# A Minibinder on the Sheet of a VOC Family Protein: Substitutions at a Mixed Greasy and Charged Surface

The target was a VOC family protein from Actinomycetota, and the sequence shown may be only one domain of it. The binder was a minibinder of 73 residues. All structures and binding effects described here were computed from structural models; none was measured.

Target sequence: MMQPVVHLELHTRDTASARDMFAELCGWRVEEIRLGAASYLAVELGGRHGGLGGGLVACAADRPTWVPYVGVRCVEETTDRARDLGATVLLEPREGRNGWRSVVSTVQGGEIAFWQPRPATGRRGR

Starting binder sequence: MKKYIFEENKKENTLKEFNEDGNLLLTIHYEEDGGYYIEFSDYTKEKGISEDYLKFIFKRFMFAALYLEDLQN

Backbone model:
Amino acid sequence: MMQPVVHLELHTRDTASARDMFAELCGWRVEEIRLGAASYLAVELGGRHGGLGGGLVACAADRPTWVPYVGVRCVEETTDRARDLGATVLLEPREGRNGWRSVVSTVQGGEIAFWQPRPATGRRGR
Amino acid sequence: MKKYIFEENKKENTLKEFNEDGNLLLTIHYEEDGGYYIEFSDYTKEKGISEDYLKFIFKRFMFAALYLEDLQN
């Protein structure tokens, strides 16, 4: 079964420089979303609305890294398979309010995140 | 650069998103069984925003919330 990339996140030491570079080069737009003192830089990647979204995250590493998020049905199962295939698990499946996430590192392609969203539910009687 | 503001209400178990003018765009309601649902504001509905754009706003909202939740842990 083919599992889609659902989000693409750039980890870099200088998010402002990356924002400016890719706005000039690709026309990408960056939006800041603030919660209290923290913020996230969401990136509008090209294409139609409803397509792939992106993000920019500050990271201390020497080299910037693109991290894809792959949507999966069961993050625990996928993480176990990745481990069996030789990947190093950097973040075991963690449950959050919006879903589950894990992160693995592969020698073939670097870091990849697995994402299992919670199912949306409608409120009856609305 | 456009800015959006999340507001969490732990008592109501909701996460709201506002634009920089203070208009509410949407609310995520988290349920005890682990589900959630989305309520779009009257402001968002009255703007005539397309279904495709609403899906984009939701995706942006979900991954921003994921990151910001991780910072709190």
């Amino acid at each position: 079964m083919m599992q889609p990339v659902v989000h693409l996140e750039l980890h870099t030491r200088d998010t402002a420089s990356a924002r400016d570079m890719f706005a000039e080069l690709c026309g990408w737009r960056v939006e800041e979303i603030r919660l209290g003192a923290a913020s996230y830089l969401a990136v509008e990647l090209g294409g139609r609305h409803g397509g792939l979204g992106g993000g920019l995250v500050a990271c201390a590493a020497d080299r910037p890294t693109w991290v894809p998020y792959v949507g999966v049905r069961c993050v625990e199962e996928t993480t176990d398979r990745a481990r069996d295939l030789g990947a190093t698990v950097l973040l075991e499946p963690r449950e959050g309010r919006n879903g589950w996430r894990s992160v693995v590192s592969t020698v073939q392609g670097g870091e990849i995140a697995f994402w299992q969203p919670r199912p949306a539910t409608g409120r009856r009687g609305r | 650069m456009k800015k959006y503001i999340f507001e969490e209400n732990k008592k109501e178990n909701t996460l709201k998103e506002f634009n920089e003018d203070g208009n509410l765009l949407l609310t995520i309601h988290y349920e005890e069984d682990g589900g959630y649902y989305i309520e779009f504001s009257d402001y968002t509905k009255e703007k005539g925003i397309s279904e495709d754009y609403l899906k984009f706003i939701f995706k942006r909202f979900m991954f921003a919330a994921l990151y910001l939740e991780d910072l709190q842990n």

The site posed a mixed chemical problem. Its center was nonpolar, with the target's I33, L35, A38, Y40 and A42 close together and the aromatic Y69 and W115 nearby. Around this lay charge of both signs: acidic E31, E32 and E44 on one side, and basic R94, R97, R101 and R118 on others. A binder had to cover the greasy center without stranding polar groups, and to place its own charges opposite the right partners.

The starting design met the site in two ways. Its first strand paired backbone to backbone with the target's E32 and R34, and Y36 on its fourth strand did the same with T121. Its second helix, roughly residues 52 to 72, laid side chains over the nonpolar center. Each mutant below was compared with the incumbent, the best design up to that point.

## N19D with Y53K

The first mutant paired N19D, in a loop, with Y53K, near the start of helix 2. The double mutant was classified as strongly affinity-enhancing by prediction, and it became the incumbent. N19 had no steady contact with the target, and neither did D19. Y53 had only grazed the target's H49, and K53 made no lasting contact in its place. Elsewhere, the Y36 side chain gained a hydrogen bond to the backbone of R118, and R60 packed against the target's E31. These small changes do not account for so large a gain. A lysine near an acidic patch is plausible chemistry, but the two substitutions were never separated.

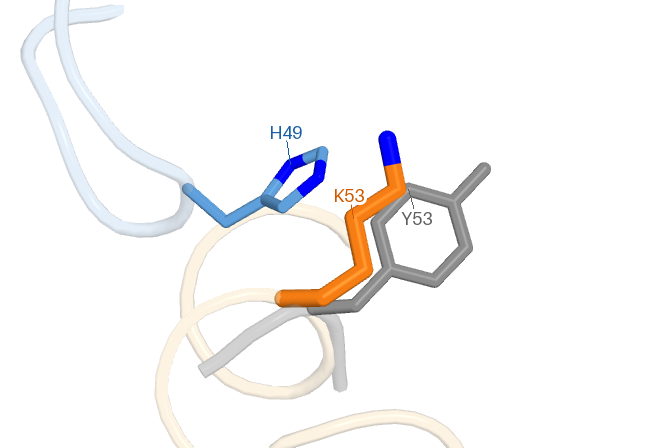
Close-up of Y53K near the target's H49, with the old side chain gray, the new one orange and the target's residue blue. Only one of the repeated predictions is pictured each time, with dashes for its possible hydrogen bonds; the text goes by what most predictions agree on, which may be fewer bonds.

## D52G

The next mutant carried D52G, one position earlier on helix 2. It was predicted to associate far less readily than the incumbent, which was retained. D52 had packed against the target's H49, whereas G52 made only slight contact with G50. K53 gained a salt bridge with the target's E31 and F56 packed there too, but Y36 lost its side-chain bond to the R118 backbone. The likely reason for the loss is that glycine has no side chain with which to reach the histidine.

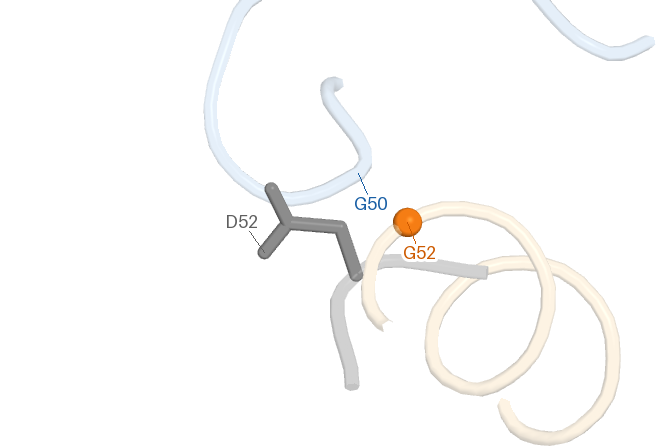
Close-up of D52G beside the target's G50, with the earlier binder laid onto the new pose.

## F63L

F63L altered a residue in the middle of helix 2. Owing to this substitution, the complex was predicted to weaken, and the incumbent stayed. F63 had packed on the target's H7, Y69 and W115; L63 kept only H7. The binder also shifted in its modelled pose, and M1, Y4 and F6 lost packing on E32, I33 and L35 respectively. Leucine is smaller than phenylalanine and lacks its ring, which probably left the two target aromatics poorly covered.

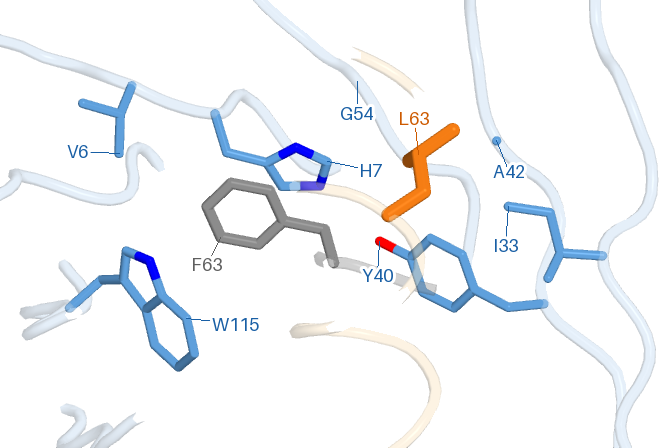
Close-up of F63L among target residues including H7, I33, Y40 and W115.

## R60Q

R60Q replaced a charged residue on helix 2 with a neutral one. Taken on its own, it appeared to favor binding in the prediction, and the mutant became the incumbent. R60 had formed a salt bridge with the target's E31 and packed on E31, I33 and A42. Q60 gave up that bridge but hydrogen-bonded to H7 and to the backbone of V43 and G54, while packing on A42 and G53. Packing by M1, Y4 and F6 was partly lost, yet K3 and I5 gained contact with E32 and R34, and N13 hydrogen-bonded to R97. A neutral amide may suit this cluster of polar groups better than a full charge does.

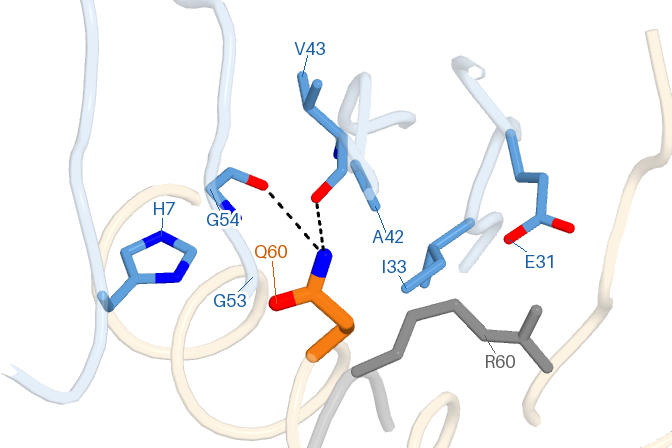
Close-up of R60Q among target residues including H7, E31, A42, V43 and G54.

## E31A

E31A shortened a side chain on the binder's third strand. The mutant was classified as affinity-reducing by prediction, so the incumbent held its place. The binder's E31 had hydrogen-bonded to the target's T121; A31 made no steady contact at all. Y36 also lost its packing on R118, and Q60 its bond to H7. Alanine is short and nonpolar, so it probably left the polar edge around T121 without a partner.

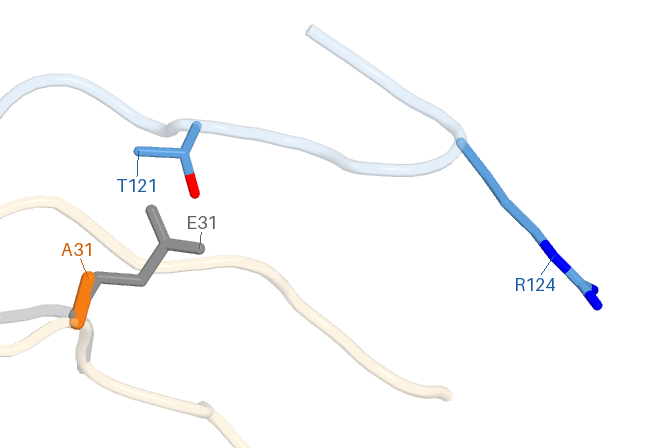
Close-up of E31A near the target's T121 and R124.

## Y37N

Y37N changed a residue on strand 4, toward the C-terminal end of the target chain. The mutant was predicted to associate about as readily as the incumbent, which was kept. Y37 had packed on the target's R124, while N37 only brushed T121 and G122. Exchanging a large aromatic for a small amide thus made little predicted difference, which suggests that the tyrosine's packing contributed little.

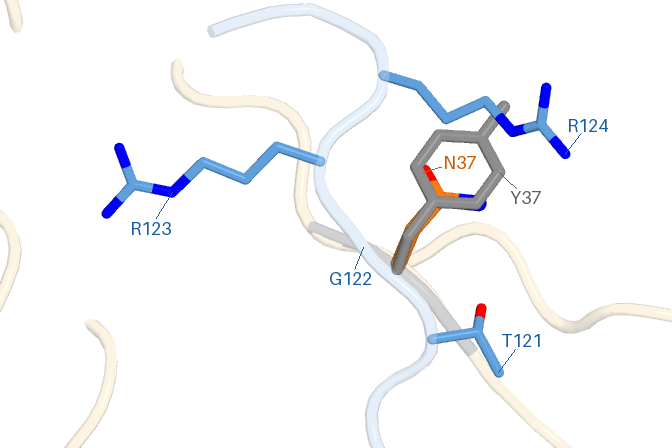
Close-up of Y37N near the target's T121, G122, R123 and R124.

## Y67M

Y67M replaced an aromatic residue late in helix 2. Owing to this substitution, the complex was expected to weaken, and the incumbent remained. Y67 had packed on the target's Y40 and V57, and M67 still did. I57, L66 and L68 even gained packing on I33, G96 and S39. Against that, I5 lost contact with R34, F56 with L52, and Q60 its bond to the V43 backbone. The local contacts do not explain the result; loss of the aromatic ring is a possible cause.

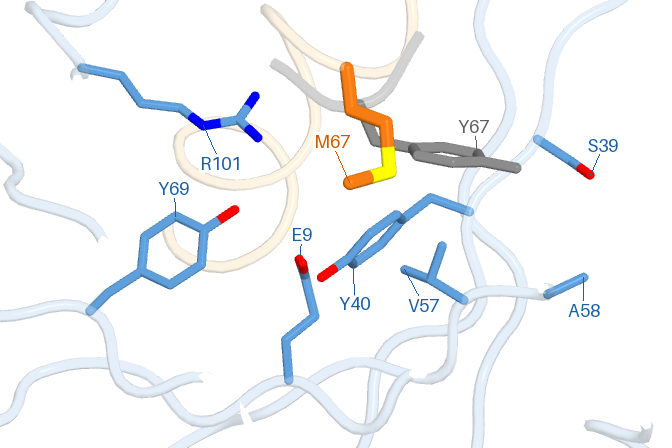
Close-up of Y67M among target residues including Y40, V57, Y69 and R101.

## A64M

A64M enlarged a small residue on the buried side of helix 2. Taken on its own, it appeared neutral for binding in the prediction, and the incumbent was not displaced. A64 had packed only on the target's Y40. M64 reached I33, R34, L35, A38, S39 and Y40, and both I57 and Q60 gained packing on I33. I5 and Y36, however, lost theirs on R34 and R118. The new nonpolar contact was probably offset by such losses, a reminder that a longer contact list need not mean tighter predicted binding.

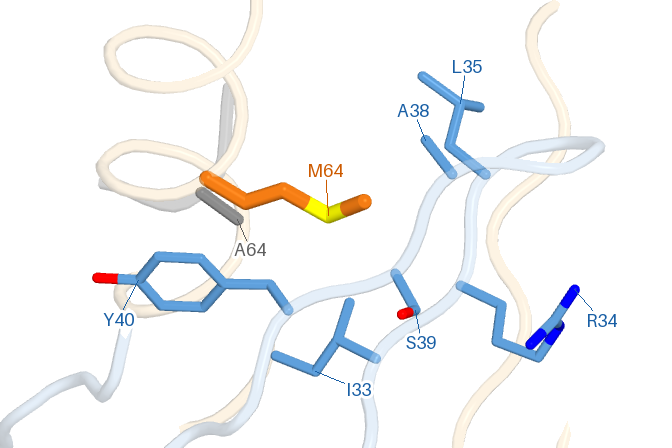
Close-up of A64M among the target's I33, R34, L35, A38, S39 and Y40.

## Y37Q with F61V

This mutant joined Y37Q on strand 4 to F61V on helix 2. The pair was classified as severely affinity-reducing by prediction, and the incumbent stood. Q37 exchanged packing on the target's R124 for packing on G122 and R123, plus a side-chain hydrogen bond to the R123 backbone. F61 had packed on I33 and L35, but the smaller V61 kept only I33. Since Y37N had been neutral, suspicion falls on the lost bulk at position 61, though this mutant does not isolate it.

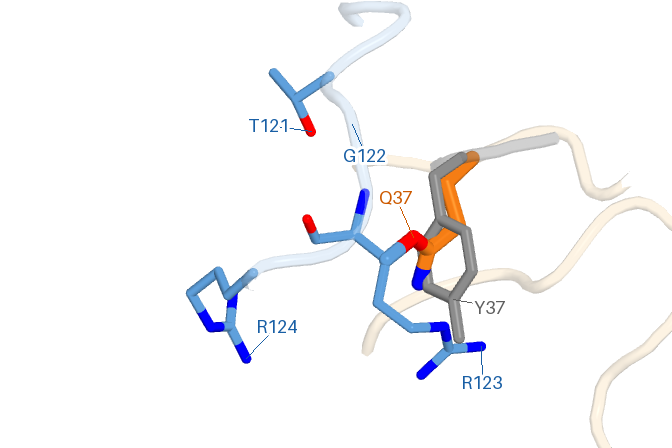
Close-up of Y37Q near the target's T121, G122, R123 and R124.

## F63K

F63K returned to the middle of helix 2 with a long, charged side chain. The mutant was predicted to associate more readily than the incumbent and took over that role. F63 had packed on the target's H7, Y69 and W115; K63 held all three and added V6. I57 gained packing on the target's E31 and I33, while L66 moved from R101 and W115 to R94. Lysine is long enough to cover the aromatics, as leucine was not, and its positive charge can sit favorably against aromatic rings. That is a reasonable inference for the gain.

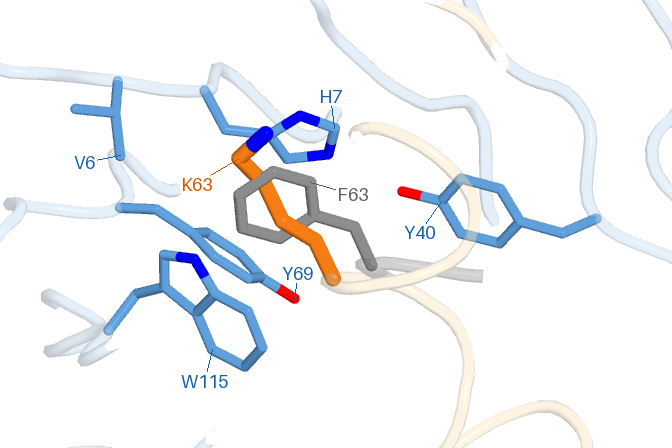
Close-up of F63K among the target's V6, H7, Y40, Y69 and W115.

## F56W with Q72N

Here F56W, early in helix 2, was combined with Q72N at its far end. Owing to the two together, the complex was predicted to strengthen, and the mutant became the incumbent. F56 had packed on the target's E44, G50, L52 and G53; W56 covered A42, V43, E44 and G53. Q72 had bonded to the L35 backbone and packed on L35 and A38, whereas the N72 side chain bonded to the backbone of L35, A37 and A38. K53 also no longer sat near the like charge of R29. A larger aromatic and a compact amide both look well suited, but their shares of the gain cannot be separated.

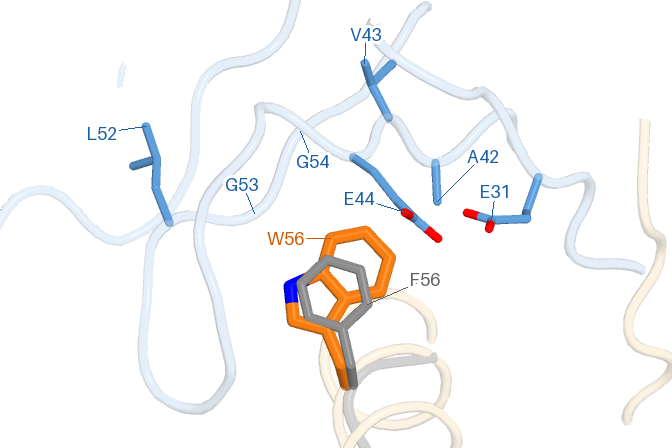
Close-up of F56W among target residues including A42, V43, E44, L52 and G53.

## K63F with L71A

K63F restored the original phenylalanine on helix 2, and L71A trimmed a residue near the helix end. Taken together, they appeared to disfavor binding in the prediction, so the incumbent kept its position. F63 packed on the target's V6, H7, Y69 and W115, one residue more than K63 had touched. A71, by contrast, retained only a trace of the leucine's packing on A38. Y67 gained hydrogen bonds to E9 and R101, without rescuing the mutant. The result agrees with the earlier preference for lysine at 63, but the lost bulk at 71 may have contributed equally.

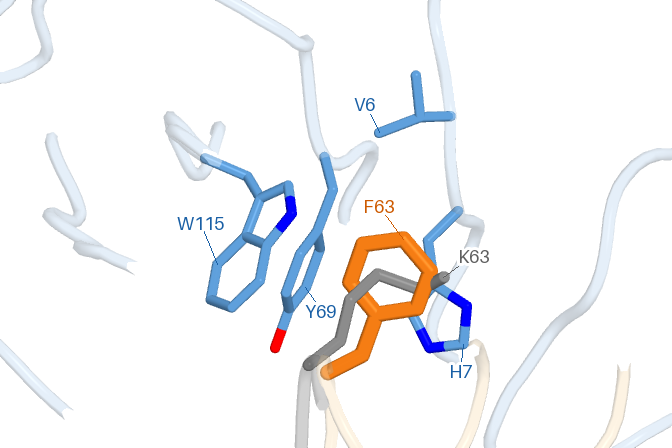
Close-up of K63F among the target's V6, H7, Y69 and W115.

## F61L with L66I

Two nonpolar residues of helix 2 were exchanged for other nonpolar ones, F61L and L66I. The mutant was classified as strongly affinity-reducing by prediction, and the incumbent was retained. F61 had packed on the target's I33 and L35; L61 lost L35, just as V61 had. I66 kept the leucine's contacts with R94 and G96. Y36 lost packing on R118 and a backbone pairing with P119, and Y67 left Y40. Loss of the ring at 61 is the likelier cause, though the two substitutions were not tested apart.

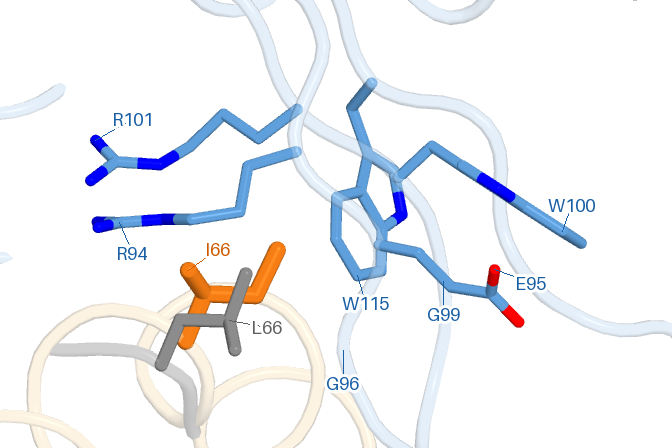
Close-up of L66I among target residues including R94, G96, R101 and W115.

## G35D with L68Y

G35D, on strand 4, was paired with L68Y, late in helix 2. The double mutant was predicted to associate far less readily than the incumbent, which stayed in place. G35 had lightly touched the target's P119 and T121, and D35 packed on T121. Y68 kept the leucine's packing on L35, A38, S39 and Y40, and its side chain added a hydrogen bond to the S39 backbone. Yet the binder's E31 lost its bond to T121, Y30 its packing on N98, and Y36 its packing on R118. The strand edge was disturbed, but the contacts do not show which substitution was responsible.

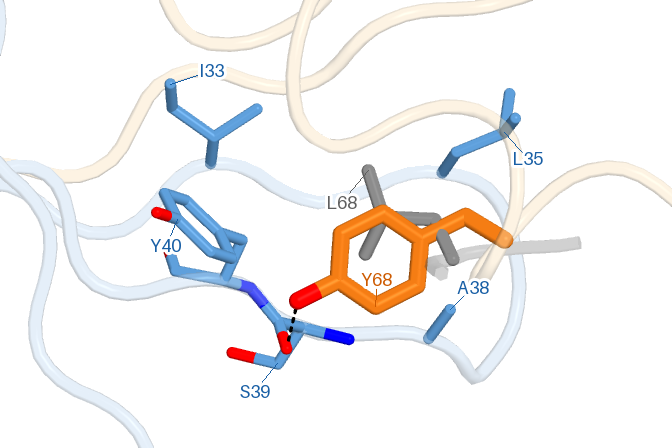
Close-up of L68Y among the target's I33, L35, A38, S39 and Y40.

## E31K

E31K reversed the charge at the strand position earlier cut back to alanine. Owing to this substitution, the complex was predicted to stay essentially as strong as before, and the incumbent did not change. The glutamate's hydrogen bond to the target's T121 disappeared, and the backbone of K31 bonded to R118 instead. The T121 bond was therefore not indispensable in the models. A long polar side chain of either charge seems acceptable here, where the short nonpolar one was not.

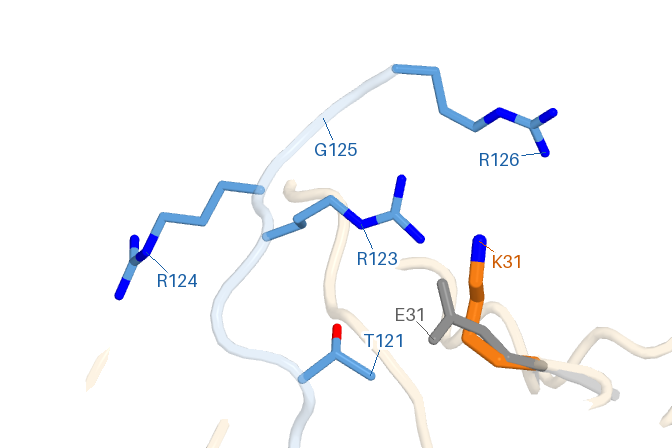
Close-up of E31K among target residues including T121, R123 and R124.

## L68H

L68H placed a polar ring at a nonpolar position late in helix 2. Taken on its own, it appeared to disfavor binding strongly in the prediction, and the incumbent remained. L68 had packed on the target's L35, A38, S39 and Y40; H68 abandoned all four and packed on R101. L66 and L71 also lost contact with R94 and A38, while M62 gained P117. Histidine is more polar than leucine and probably suits this greasy patch poorly.

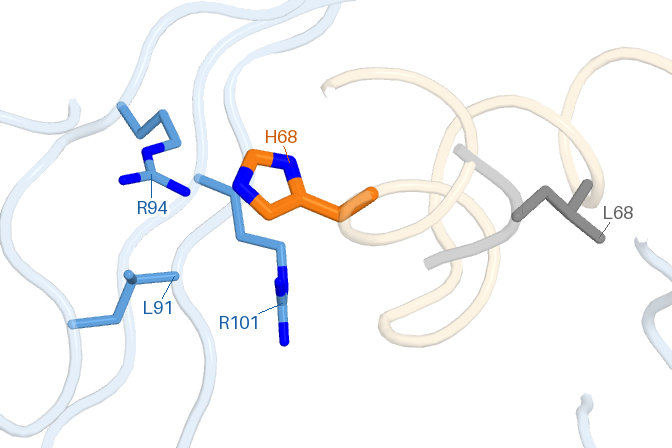
Close-up of L68H near the target's L91, R94 and R101, with the earlier binder laid onto the new pose.

## K10R

K10R exchanged one basic residue for another in a loop. The mutant was classified as affinity-neutral by prediction, and the incumbent was kept. K10 had scarcely met the target's R97, while R10 packed on it despite the like charge. Any benefit of added contact was probably cancelled by repulsion between the two positive groups.

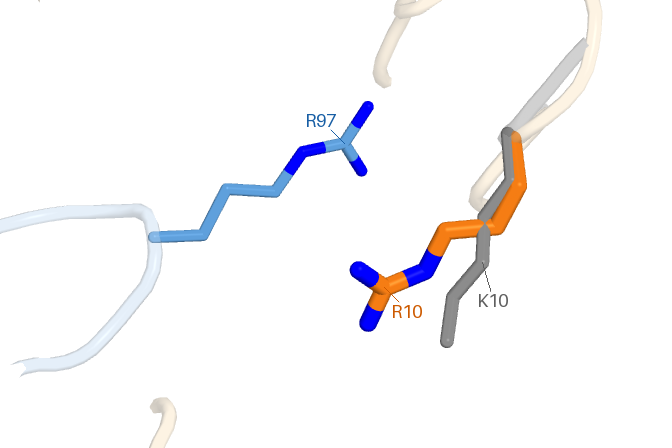
Close-up of K10R beside the target's R97.

## F6A

F6A cut back an aromatic residue on strand 1. The mutant was predicted to associate far less readily than the incumbent, which held. The backbone pairing with the target's R34 survived, since it does not depend on the side chain. A6 packed on L35 but lost I33, and neighboring contacts from M1, K3 and E8 to E31, E32 and L35 also went. The likely reason is the loss of a large nonpolar surface, which the intact backbone pairing could not replace.

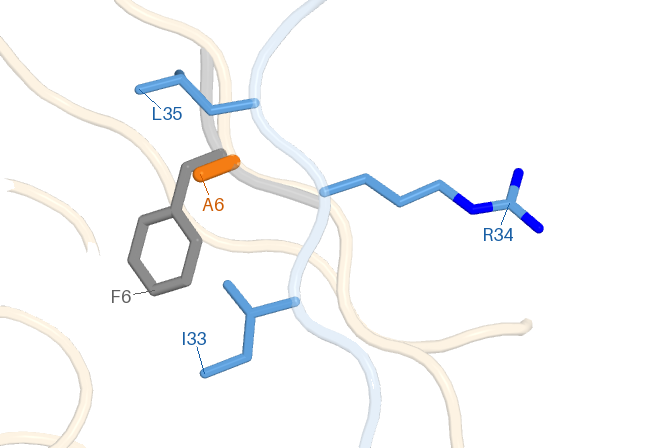
Close-up of F6A among the target's I33, R34 and L35.

## Y37R with L66D

Y37R, on strand 4, was combined with L66D on helix 2. Owing to the pair, the complex was predicted neither to gain nor to lose appreciably, and the incumbent stayed. Y37 had packed on the target's R123, while R37 only skimmed T121. L66 had packed on R94 and G96; D66 kept R94 and added a salt bridge with it. Opposite charges are a sensible match, but any gain may have been offset by the lost nonpolar contact.

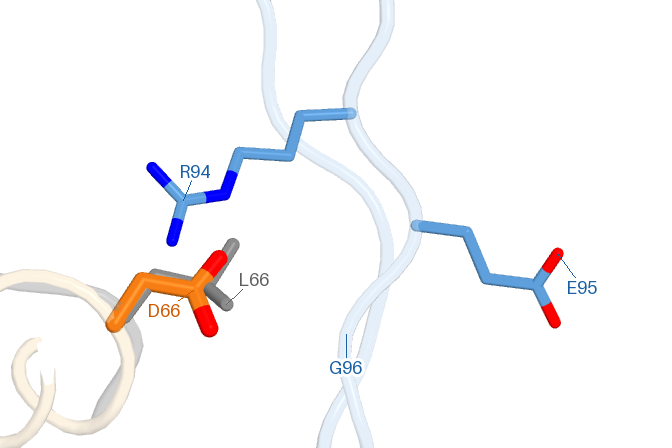
Close-up of L66D near the target's R94, E95 and G96.

## The best design

With all the mutants compared, the best design was the one that introduced F56W with Q72N. It also carried N19D, Y53K, R60Q and F63K, and was predicted to bind far better than the starting design.

Final binder sequence: MKKYIFEENKKENTLKEFDEDGNLLLTIHYEEDGGYYIEFSDYTKEKGISEDKLKWIFKQFMKAALYLEDLNN

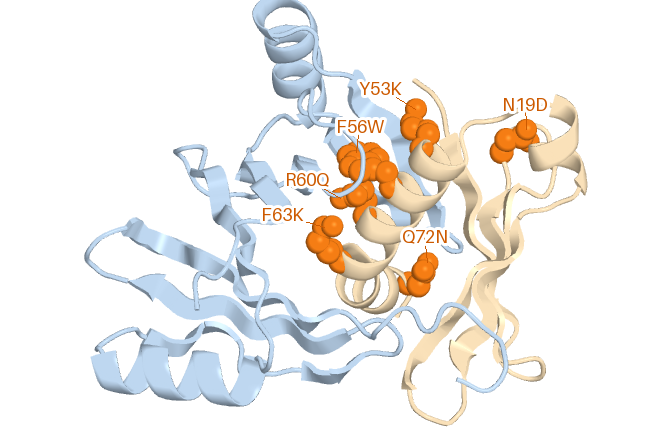
The whole final complex, with the target pale blue, the binder pale orange, and the side chains that differ from the start shown as orange spheres.

## What this target wants from a binder

The predictions favor a binder that pairs its first strand with the target's E32 and R34 and covers the nonpolar center with large side chains. F6 was the clearest requirement on the strand, since alanine was strongly disfavored there even with the backbone pairing intact. On the helix, position 68 called for leucine: histidine was strongly disfavored alone, and tyrosine failed in company with G35D. Position 61 probably needs phenylalanine, as valine and leucine both lost L35, though each was tested beside another change. Tyrosine was preferred to methionine at 67.

Near H7, Y69 and W115, position 63 favored lysine over phenylalanine, and phenylalanine over leucine. Reach mattered there more than greasiness. Glutamine suited position 60 better than arginine, and D52 was worth keeping beside H49. Tryptophan at 56 and asparagine at 72 came with a gain, as did aspartate at 19 and lysine at 53, but neither pair was separated. In the final model K53 bridged the target's E31 and E44, in keeping with the acidic character of that side.

The edges were more forgiving. Position 31 accepted glutamate or lysine but not alanine, position 37 tolerated asparagine, and position 10 took either basic residue. What the predictions advise against is shortening the large nonpolar side chains that face I33 and L35, placing polar groups over L35 and A38, and assuming that more contacts bring tighter binding.